# Reading an antibody interface with FeoA

The target is ferrous iron transport protein A (FeoA).

Target sequence: MLRQDSLSFRGNKPSQAMTLGEARPGFSGTILAVDAAGVEGSLPADELERRLLEMGLMEGATVEVRHQGLIKRDPIAVRINGQASFALRRREAAAIFVISNI

Starting antibody Fv, numbered sequentially along each chain: VH: QVQLVQSGAEVKKPGASVKVSCKASGYTFTDYFMHWVRQAPGQGLEWIGYIFVRLGIPYYNQKFKNRVTMTRDTSTSTAYMELSRLRSEDTAVYYCARNNVDRETLSFYMDIWGQGTTLTVSS VL: DIQMTQSPSSLSASVGDRVTITCKASQSLEKFGNYYLNWYQQKPGKAPKLLIYAHDKLQSGVPSRFSGSGSGTDFTLTISPVQAEDFATYYCQQFTFKSSTFGAGTKLELK

Predicted structure:
């Protein structure tokens, strides 16, 4: 079996939970919760949560990080439930708690 | 072997504060959440809250929100719970418990428990 | 907040009996096709021990005489047959990402 250390090498850990804002291309996981209370941004927390829900980013959804931007690795391209990808800023993705599938 | 070892018994007067520690060993501390649960003499279990150890983000039972602070020190693999403005009703055994998540069902459960820390609040 | 009502508060049984303990939630515990309810056993002076998670899934190392069932708001822990070591207090627990609630407990005593 691969050591646990090798998985953290890509910035994604097989940890119990993390935020999607920490994930790198190649991450695959399931959303545990959306909680924007501590997220920095111009939007109120409830508005950000509402917009994420409208994109299908809700508890139980599967997510894959497909690509990231060249500048500060932002935004990320996120595939939701195997469907089309959407762009999401890492700051917004910090509201999305996930568990890795691997 | 996986274990949680808590700090020793405390005796406090009303109005004081207490800080209980919970040292984890035998596993990667930052991969799990840590719950705090208490039990007054002759009573049931009462959930106080948990800390998302990796990020240091606590989630509190609303009953305790204004009096409890949960922190951790990842360099010593230790979780802490501080309860302020103590009352006699806070007399209880305080447990830390490791949270695990079942990947298939996404169920949260407390799989490993500390031995408990007895707090007595009396004048 | 979800309230958990556990019944009975206590019961007496003999070794070999079939025992049923119930837990009712104030609202449905269903998420993602699963019911997020756990059962714990606690003996005097000791920390609780997990028996069942996700309402009906047996924790590793727990004897098969323990089983969980239910749906929606109504859940049951069954012990059959009761053994001498099963005399203890049993707690149901619901959880969400942000909170958790325990039932008040059911004490199982030797008759």
């Amino acid at each position: 079996m691969l050591r646990q250390d090798s998985l953290s090498f890509r910035g994604n850990k097989p940890s119990q939970a993390m935020t999607l804002g920490e994930a790198r291309p190649g991450f695959s996981g399931t959303i545990l919760a959306v909680d924007a209370a501590g997220v920095e941004g111009s939007l109120p927390a409830d508005e950000l949560e509402r917009r994420l829900l409208e994109m299908g980013l809700m508890e139980g959804a599967t997510v894959e990080v497909r690509h990231q931007g060249l500048i500060k690795r932002d935004p990320i391209a996120v595939r939701i439930n195997g469907q089309a990808s959407f762009a999401l800023r890492r700051r917004e993705a910090a509201a999305i708690f996930v568990i890795s599938n691997i | 072997q996986v274990q949680l070892v808590q700090s020793g018994a405390e005796v406090k007067k009303p109005g004081a504060s207490v800080k209980v520690s919970c040292k984890a060993s035998g596993y990667t501390f930052t991969d799990y959440f840590m719950h705090w649960v208490r039990q007054a003499p002759g009573q049931g279990l009462e959930w106080i809250g948990y800390i998302f150890v990796r990020l240091g983000i606590p989630y509190y039972n609303q009953k305790f929100k204004n009096r409890v602070t949960m922190t951790r020190d990842t360099s010593t693999s230790t979780a802490y719970m501080e309860l302020s403005r103590l009352r006699s009703e806070d007399t209880a055994v305080y447990y830390c418990a490791r949270n695990n998540v079942d990947r298939e069902t996404l169920s949260f459960y407390m799989d490993i428990w500390g031995q408990g820390t007895t707090l007595t609040v009396s004048s | 907040d979800i309230q958990m009502t556990q019944s009975p508060s206590s019961l007496s049984a003999s070794v070999g009996d079939r025992v049923t303990i119930t837990c009712k939630a104030s609202q449905s515990l269903e998420k993602f096709g699963n019911y997020y309810l756990n059962w714990y056993q606690q003996k005097p002076g000791k920390a609780p021990k997990l028996l069942i998670y996700a309402h009906d899934k047996l924790q590793s190392g727990v004897p098969s005489r323990f089983s969980g069932s239910g749906s929606g708001t109504d859940f049951t822990l069954t012990i059959s047959p009761v053994q001498a070591e099963d005399f203890a207090t049993y707690y149901c627990q619901q959880f969400t990402f942000k909170s958790s609630t325990f039932g008040a407990g059911t004490k199982l005593e030797l008759k």

All structures and changes in binding described here are computer predictions, not laboratory measurements.

## Round 1

The replacement is V to N at position 101 of the heavy chain, in CDR-H3, where valine rests against target I99. The result is a poorer predicted binder than the starting design, which remains the running best. Asparagine still reaches I99, and heavy-chain D31 gains a hydrogen bond to target Q16, but a polar amide probably suits the hydrophobic I99 less well than valine's compact, branched hydrocarbon.

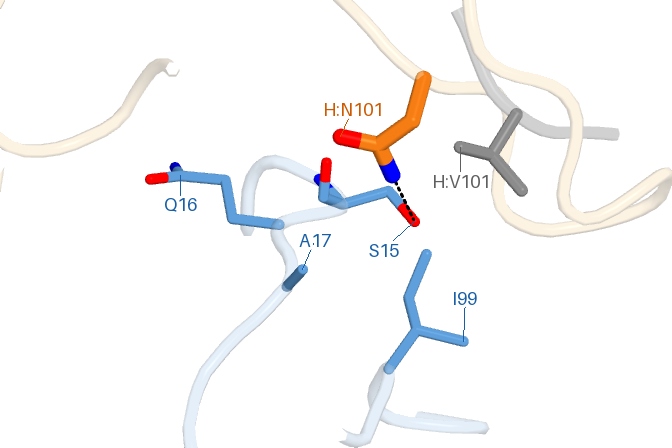
Heavy-chain V (gray) to N (orange) at position 101, with target S15, Q16, A17 and I99 in blue. Throughout, dashed lines are the polar contacts of just the one model drawn; the text follows the consensus of the predictions, so the two can differ.

## Round 2

Heavy-chain L106, also in CDR-H3, lies against target T30 and L32. Changing L to G at position 106 gives a far poorer predicted binder, so leucine stays. The variant cannot be placed reliably on the target, leaving its contacts unknown. Glycine plausibly both removes hydrophobic surface and loosens the loop.

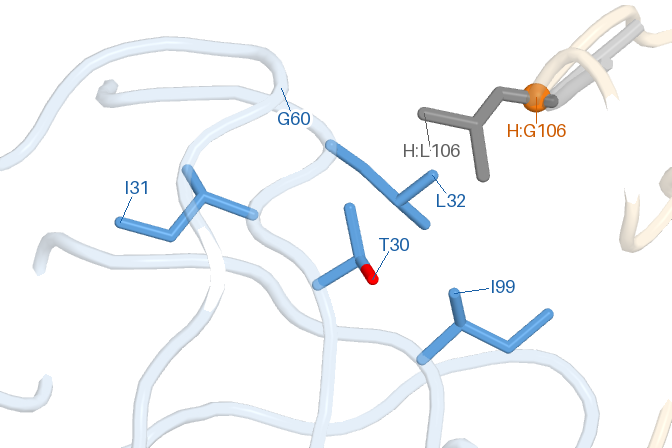
Heavy-chain L to G at position 106, overlaid on the earlier design's pose, with target T30, L32 and I99.

## Round 3

Next comes V to I at position 101 of the heavy chain, again replacing the valine beside target I99. This is a better predicted binder and becomes the running best. Isoleucine keeps the I99 contact, while heavy-chain Y59 settles against target D35 and heavy-chain F108 leaves target L32. Isoleucine branches at the beta carbon, as valine does, and its extra carbon may fill the site more snugly.

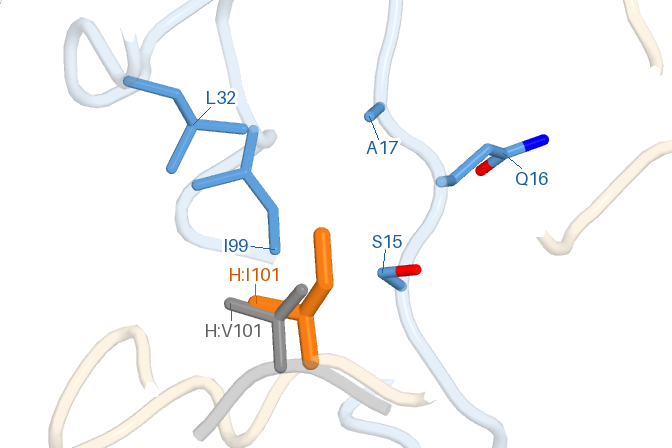
Heavy-chain V to I at position 101, with target Q16, L32 and I99.

## Round 4

In CDR-H2, heavy-chain F52 covers target A17, M18 and F97. With F to D at position 52, the design is a much poorer predicted binder and is set aside. No dependable arrangement of the complex emerges, but a short, charged side chain is presumably a poor substitute for a ring on this nonpolar patch.

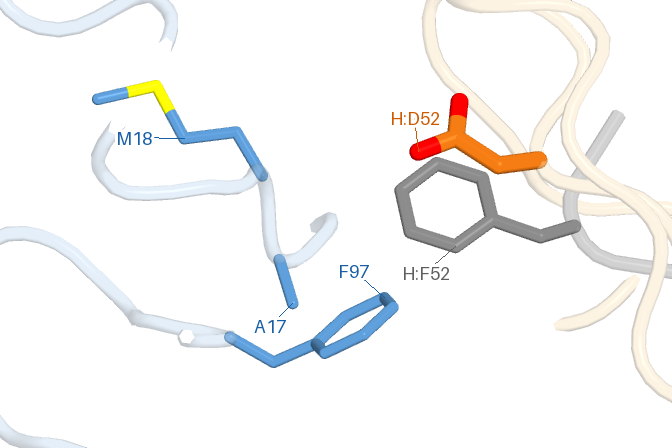
Heavy-chain F to D at position 52, with target A17, M18 and F97.

## Round 5

The replacement is Y to E at position 59 of the heavy chain, where the CDR-H2 tyrosine leans on target D35 and hydrogen-bonds to it. A far poorer predicted binder results, and tyrosine is retained. Glutamate puts a negative charge close to D35, while light-chain K98 trades its salt bridge with D35 for one with target E49. Repulsion between the carboxylates probably compounds the loss of the tyrosine.

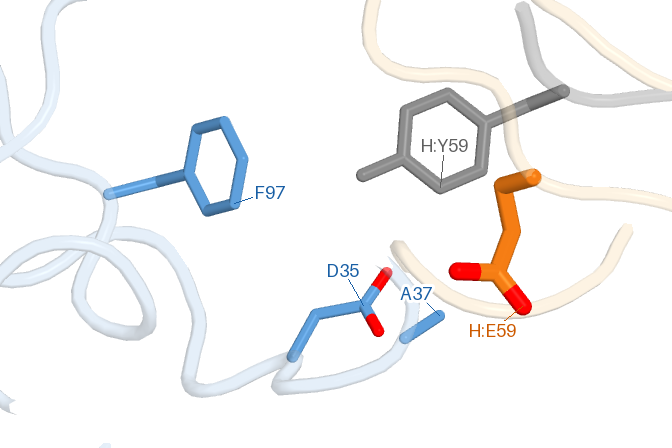
Heavy-chain Y to E at position 59, with target D35, A37 and F97.

## Round 6

Three heavy-chain replacements arrive together: L to R at position 55, F to Y at position 108, and Y to T at position 109. L55 in CDR-H2 grazes target T19 and E22, while F108 and Y109 in CDR-H3 have no consistent target partner. The combination is a better predicted binder, and all three carry forward.

R55 grazes the same residues, Y108 brushes target L32, and T109 makes no lasting contact. The antibody shifts, and heavy-chain D31 gains a hydrogen bond to target S15 and a backbone-to-backbone one with target A17. Meanwhile, heavy-chain L106 and light-chain F97 lose target L32. The new hydrogen bonds may outweigh the lost packing, but no single replacement can be credited.

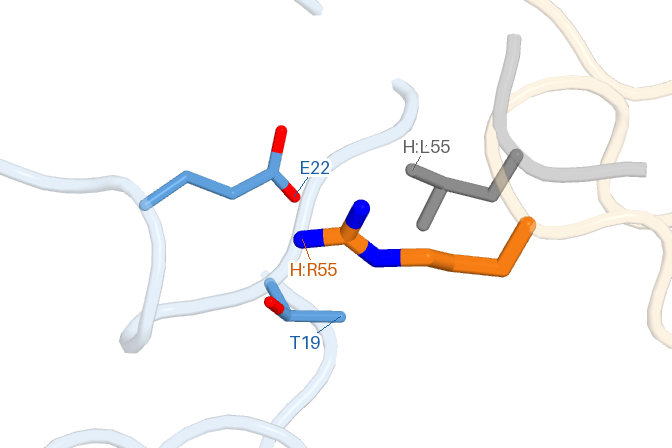
Heavy-chain L to R at position 55, with target T19 and E22.

## Round 7

Heavy-chain F52 now contacts target T19 as well as A17, M18 and F97. In this setting, F to D at position 52 is tried again. It yields a far poorer predicted binder, and phenylalanine stays. Aspartate only skims target F97, and heavy-chain D31 loses its new hydrogen bonds. The ring appears both to cover the patch and to support the polar contacts nearby.

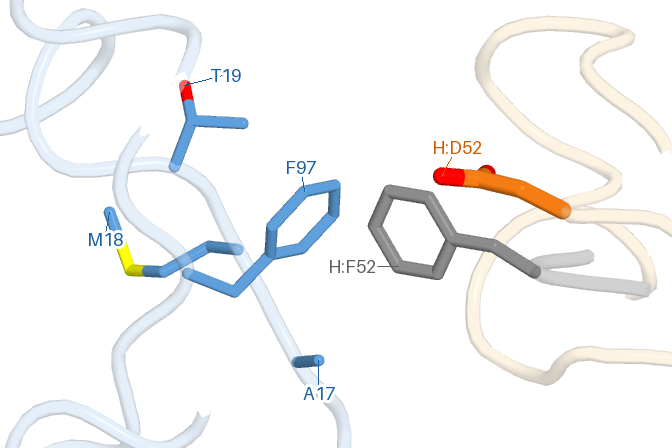
Heavy-chain F to D at position 52, with target A17, M18, T19 and F97.

## Round 8

This round combines heavy-chain T to N at position 28 with light-chain F to V at position 32 and Y to R at position 36. T28 in CDR-H1 just reaches target K13. In CDR-L1, F32 sits against target E59 and G60, and Y36 has no regular target contact. Together they make a better predicted binder, the new running best.

Heavy-chain N28 has no stable target contact, and light-chain V32 keeps only E59. Light-chain R36 forms a salt bridge with target E59 as light-chain K31 loses its own. Arginine may be the better-placed partner for this acid, although its contribution is not isolated.

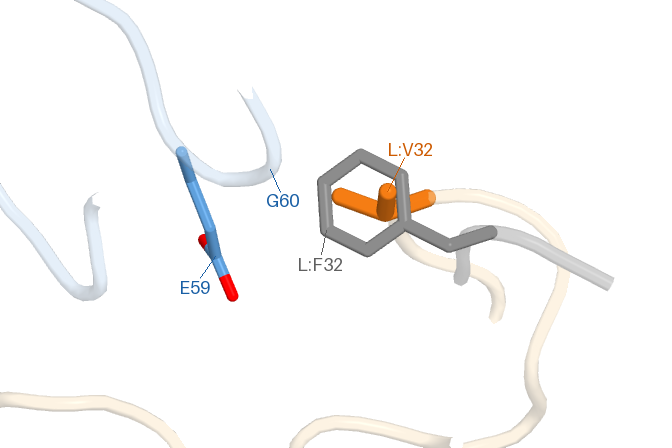
Light-chain F to V at position 32, with target E59 and G60.

## Round 9

The heavy chain receives Y to H at position 32, F to W at position 52, and Y to N at position 59. Y32 in CDR-H1 touches target Q16, F52 covers the patch around target A17 and F97, and Y59 engages target D35. This variant is a poorer predicted binder, and none of its replacements is kept.

H32 hydrogen-bonds to Q16. W52 hydrogen-bonds to the A17 backbone and covers most of the patch, but loses target M18. N59 no longer holds D35, probably because it is too short. These losses may outweigh the new hydrogen bonds, though the effects cannot be separated.

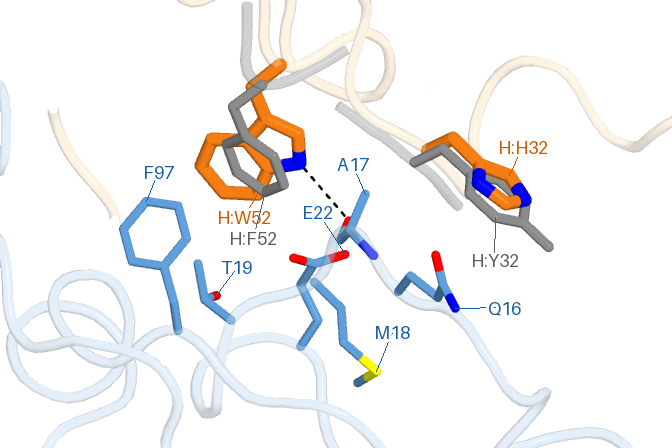
Heavy-chain F to W at position 52 and Y to H at position 32, with target Q16, A17, M18, T19 and F97.

## Round 10

Light-chain F97, in CDR-L3, nestles against target A33 and the target's own F97. The replacement, F to K at position 97, produces a much poorer predicted binder and is dropped. Lysine finds no lasting target partner, and heavy-chain F33 also loses touch with target F97. The light-chain ring likely helps hold together an aromatic cluster spanning both antibody chains and the target.

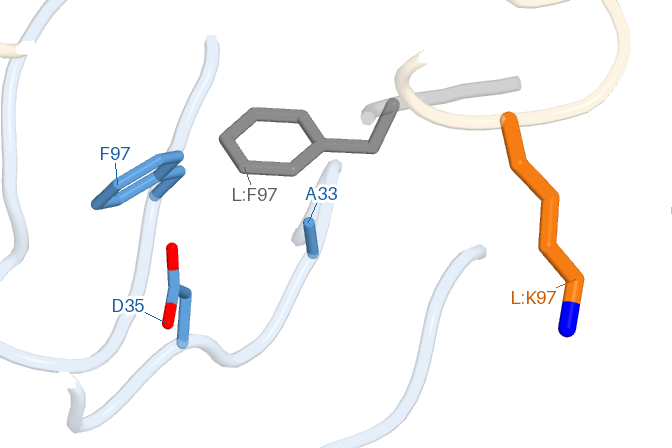
Light-chain F to K at position 97, with target A33, D35 and F97.

## Round 11

The replacement is F to Y at position 33 of the heavy chain, where the CDR-H1 ring contacts target A17 and F97. The variant is about as good a predicted binder as the running best, which stands. Tyrosine keeps A17 but loses target F97. Heavy-chain R54 gains a hydrogen bond to the A17 backbone and light-chain K31 regains its salt bridge with target E59, so gains and losses may cancel.

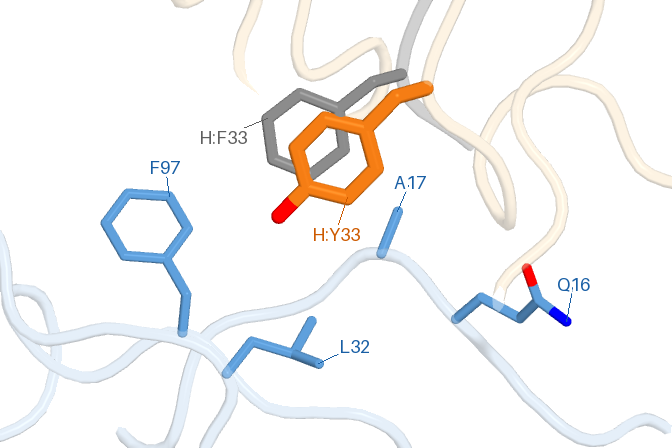
Heavy-chain F to Y at position 33, with target Q16, A17, L32 and F97.

## Round 12

Light-chain V32 rests on target E59. Changing V to D at position 32 gives a comparable predicted binder, and valine is retained. Aspartate makes only glancing contact with E59, and heavy-chain R55 gains a salt bridge with target E22. The added acid may be tolerated because it can avoid a close approach to E59.

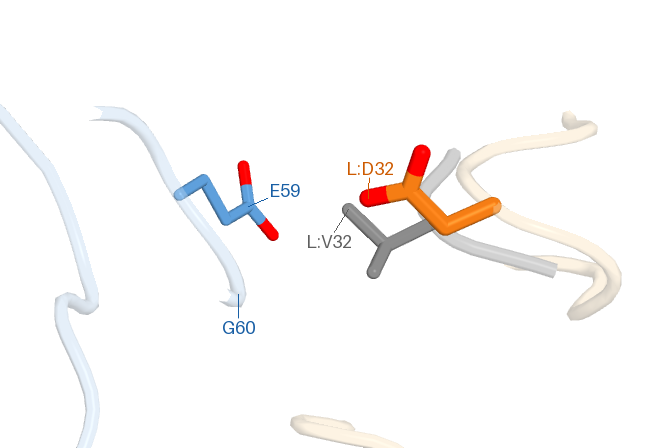
Light-chain V to D at position 32, with target E59 and G60.

## Round 13

The heavy-chain replacements are N to T at position 28, D to Y at position 31, and F to D at position 52. N28 has no regular target partner. D31 in CDR-H1 hydrogen-bonds to target S15 and pairs its backbone with those of Q16 and A17, while F52 covers the neighbouring patch. The outcome is a poorer predicted binder, leaving the running best unchanged.

T28 remains unengaged. Y31 lies against S15 and Q16, keeping the backbone bond to Q16 only, and D52 loses the patch. Given rounds 4 and 7, removing the ring is the likeliest cause. New packing by heavy-chain R54 and R55 may explain why the drop is smaller here.

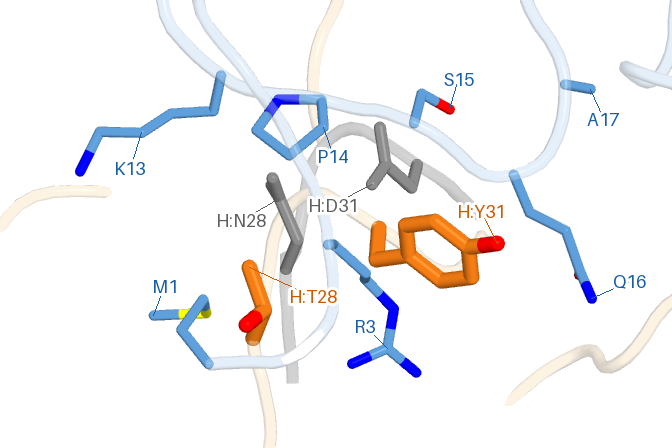
Heavy-chain D to Y at position 31 and N to T at position 28, with target K13, S15, Q16 and A17.

## Round 14

Heavy-chain I101 now fits against target Q16, L32 and I99, and its backbone hydrogen-bonds to Q16. The replacement is I to L at position 101. It makes a far poorer predicted binder, so isoleucine stays.

Leucine still contacts L32 and I99, but its backbone bond moves to target S15, and heavy-chain D31 loses its hydrogen bonds to target S15 and A17. Because leucine and isoleucine are isomers, shape is the likely explanation. Both valine and isoleucine branch at the beta carbon, whereas asparagine and leucine branch farther out.

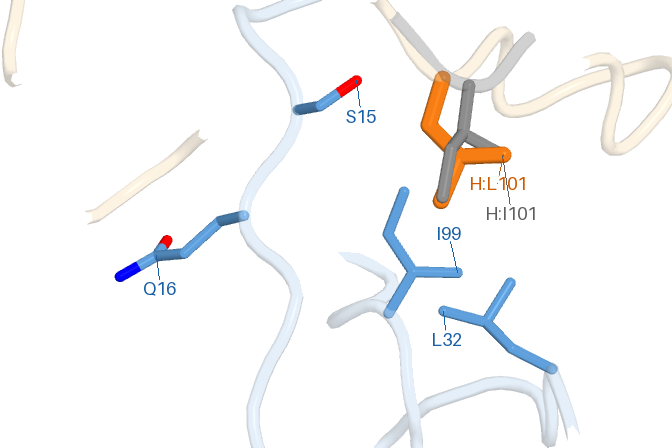
Heavy-chain I to L at position 101, with target S15, Q16, L32 and I99.

## Round 15

Heavy-chain N28 makes no sustained contact with the target. With N to P at position 28, the design is an essentially equal predicted binder, and asparagine is kept. Proline is just as unengaged, suggesting that this position contributes little to the interface.

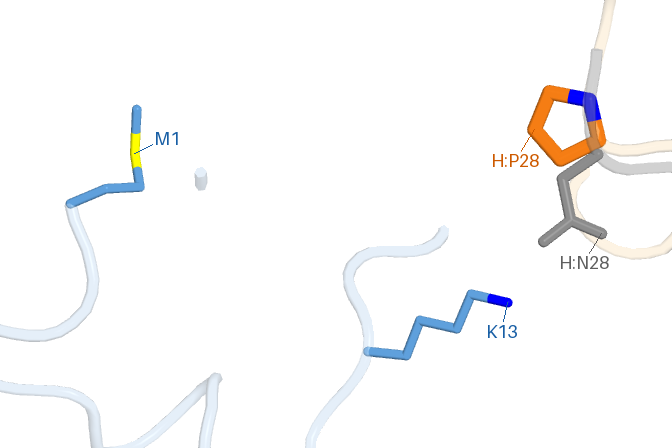
Heavy-chain N to P at position 28, with target M1 and K13.

## The resulting design

The overall best is the round 8 design, a far better predicted binder than the start, with a confidently modelled interface. It carries heavy-chain N28, R55, I101, Y108 and T109, and light-chain V32 and R36.

Final sequence: VH: QVQLVQSGAEVKKPGASVKVSCKASGYNFTDYFMHWVRQAPGQGLEWIGYIFVRRGIPYYNQKFKNRVTMTRDTSTSTAYMELSRLRSEDTAVYYCARNNIDRETLSYTMDIWGQGTTLTVSS VL: DIQMTQSPSSLSASVGDRVTITCKASQSLEKVGNYRLNWYQQKPGKAPKLLIYAHDKLQSGVPSRFSGSGSGTDFTLTISPVQAEDFATYYCQQFTFKSSTFGAGTKLELK

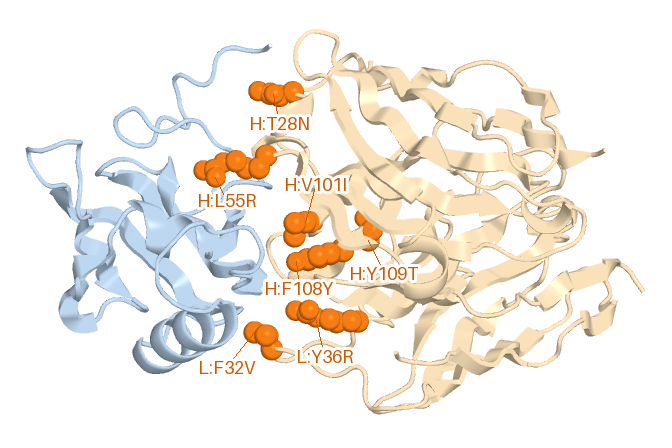
The final complex, with the target pale blue, the binder pale orange, and side chains that differ from the start as orange spheres.

## What FeoA wants from a binder

The predictions favor aromatic rings around target F97: phenylalanine at heavy-chain 52, which also covers target A17 to T19, and at light-chain 97, which also meets target A33. They favor a beta-branched hydrophobic residue at heavy-chain 101, preferably isoleucine, against target L32 and I99, and leucine at heavy-chain 106 against target T30.

Around this core, the favored design gives target acids complementary partners: heavy-chain R54 for E22, heavy-chain Y59 and light-chain K98 for D35, and light-chain R36 for E59. Heavy-chain D31 hydrogen-bonds along target S15 to A17. Heavy-chain 28 and light-chain 32 appear more tolerant, and heavy-chain 33 accepts tyrosine.

The predictions argue against exchanging core rings for charged side chains, placing an acid beside target D35, or reducing heavy-chain 106 to glycine. At heavy-chain 101, they disfavor even leucine, so matching size and hydrophobicity appears insufficient without matching shape.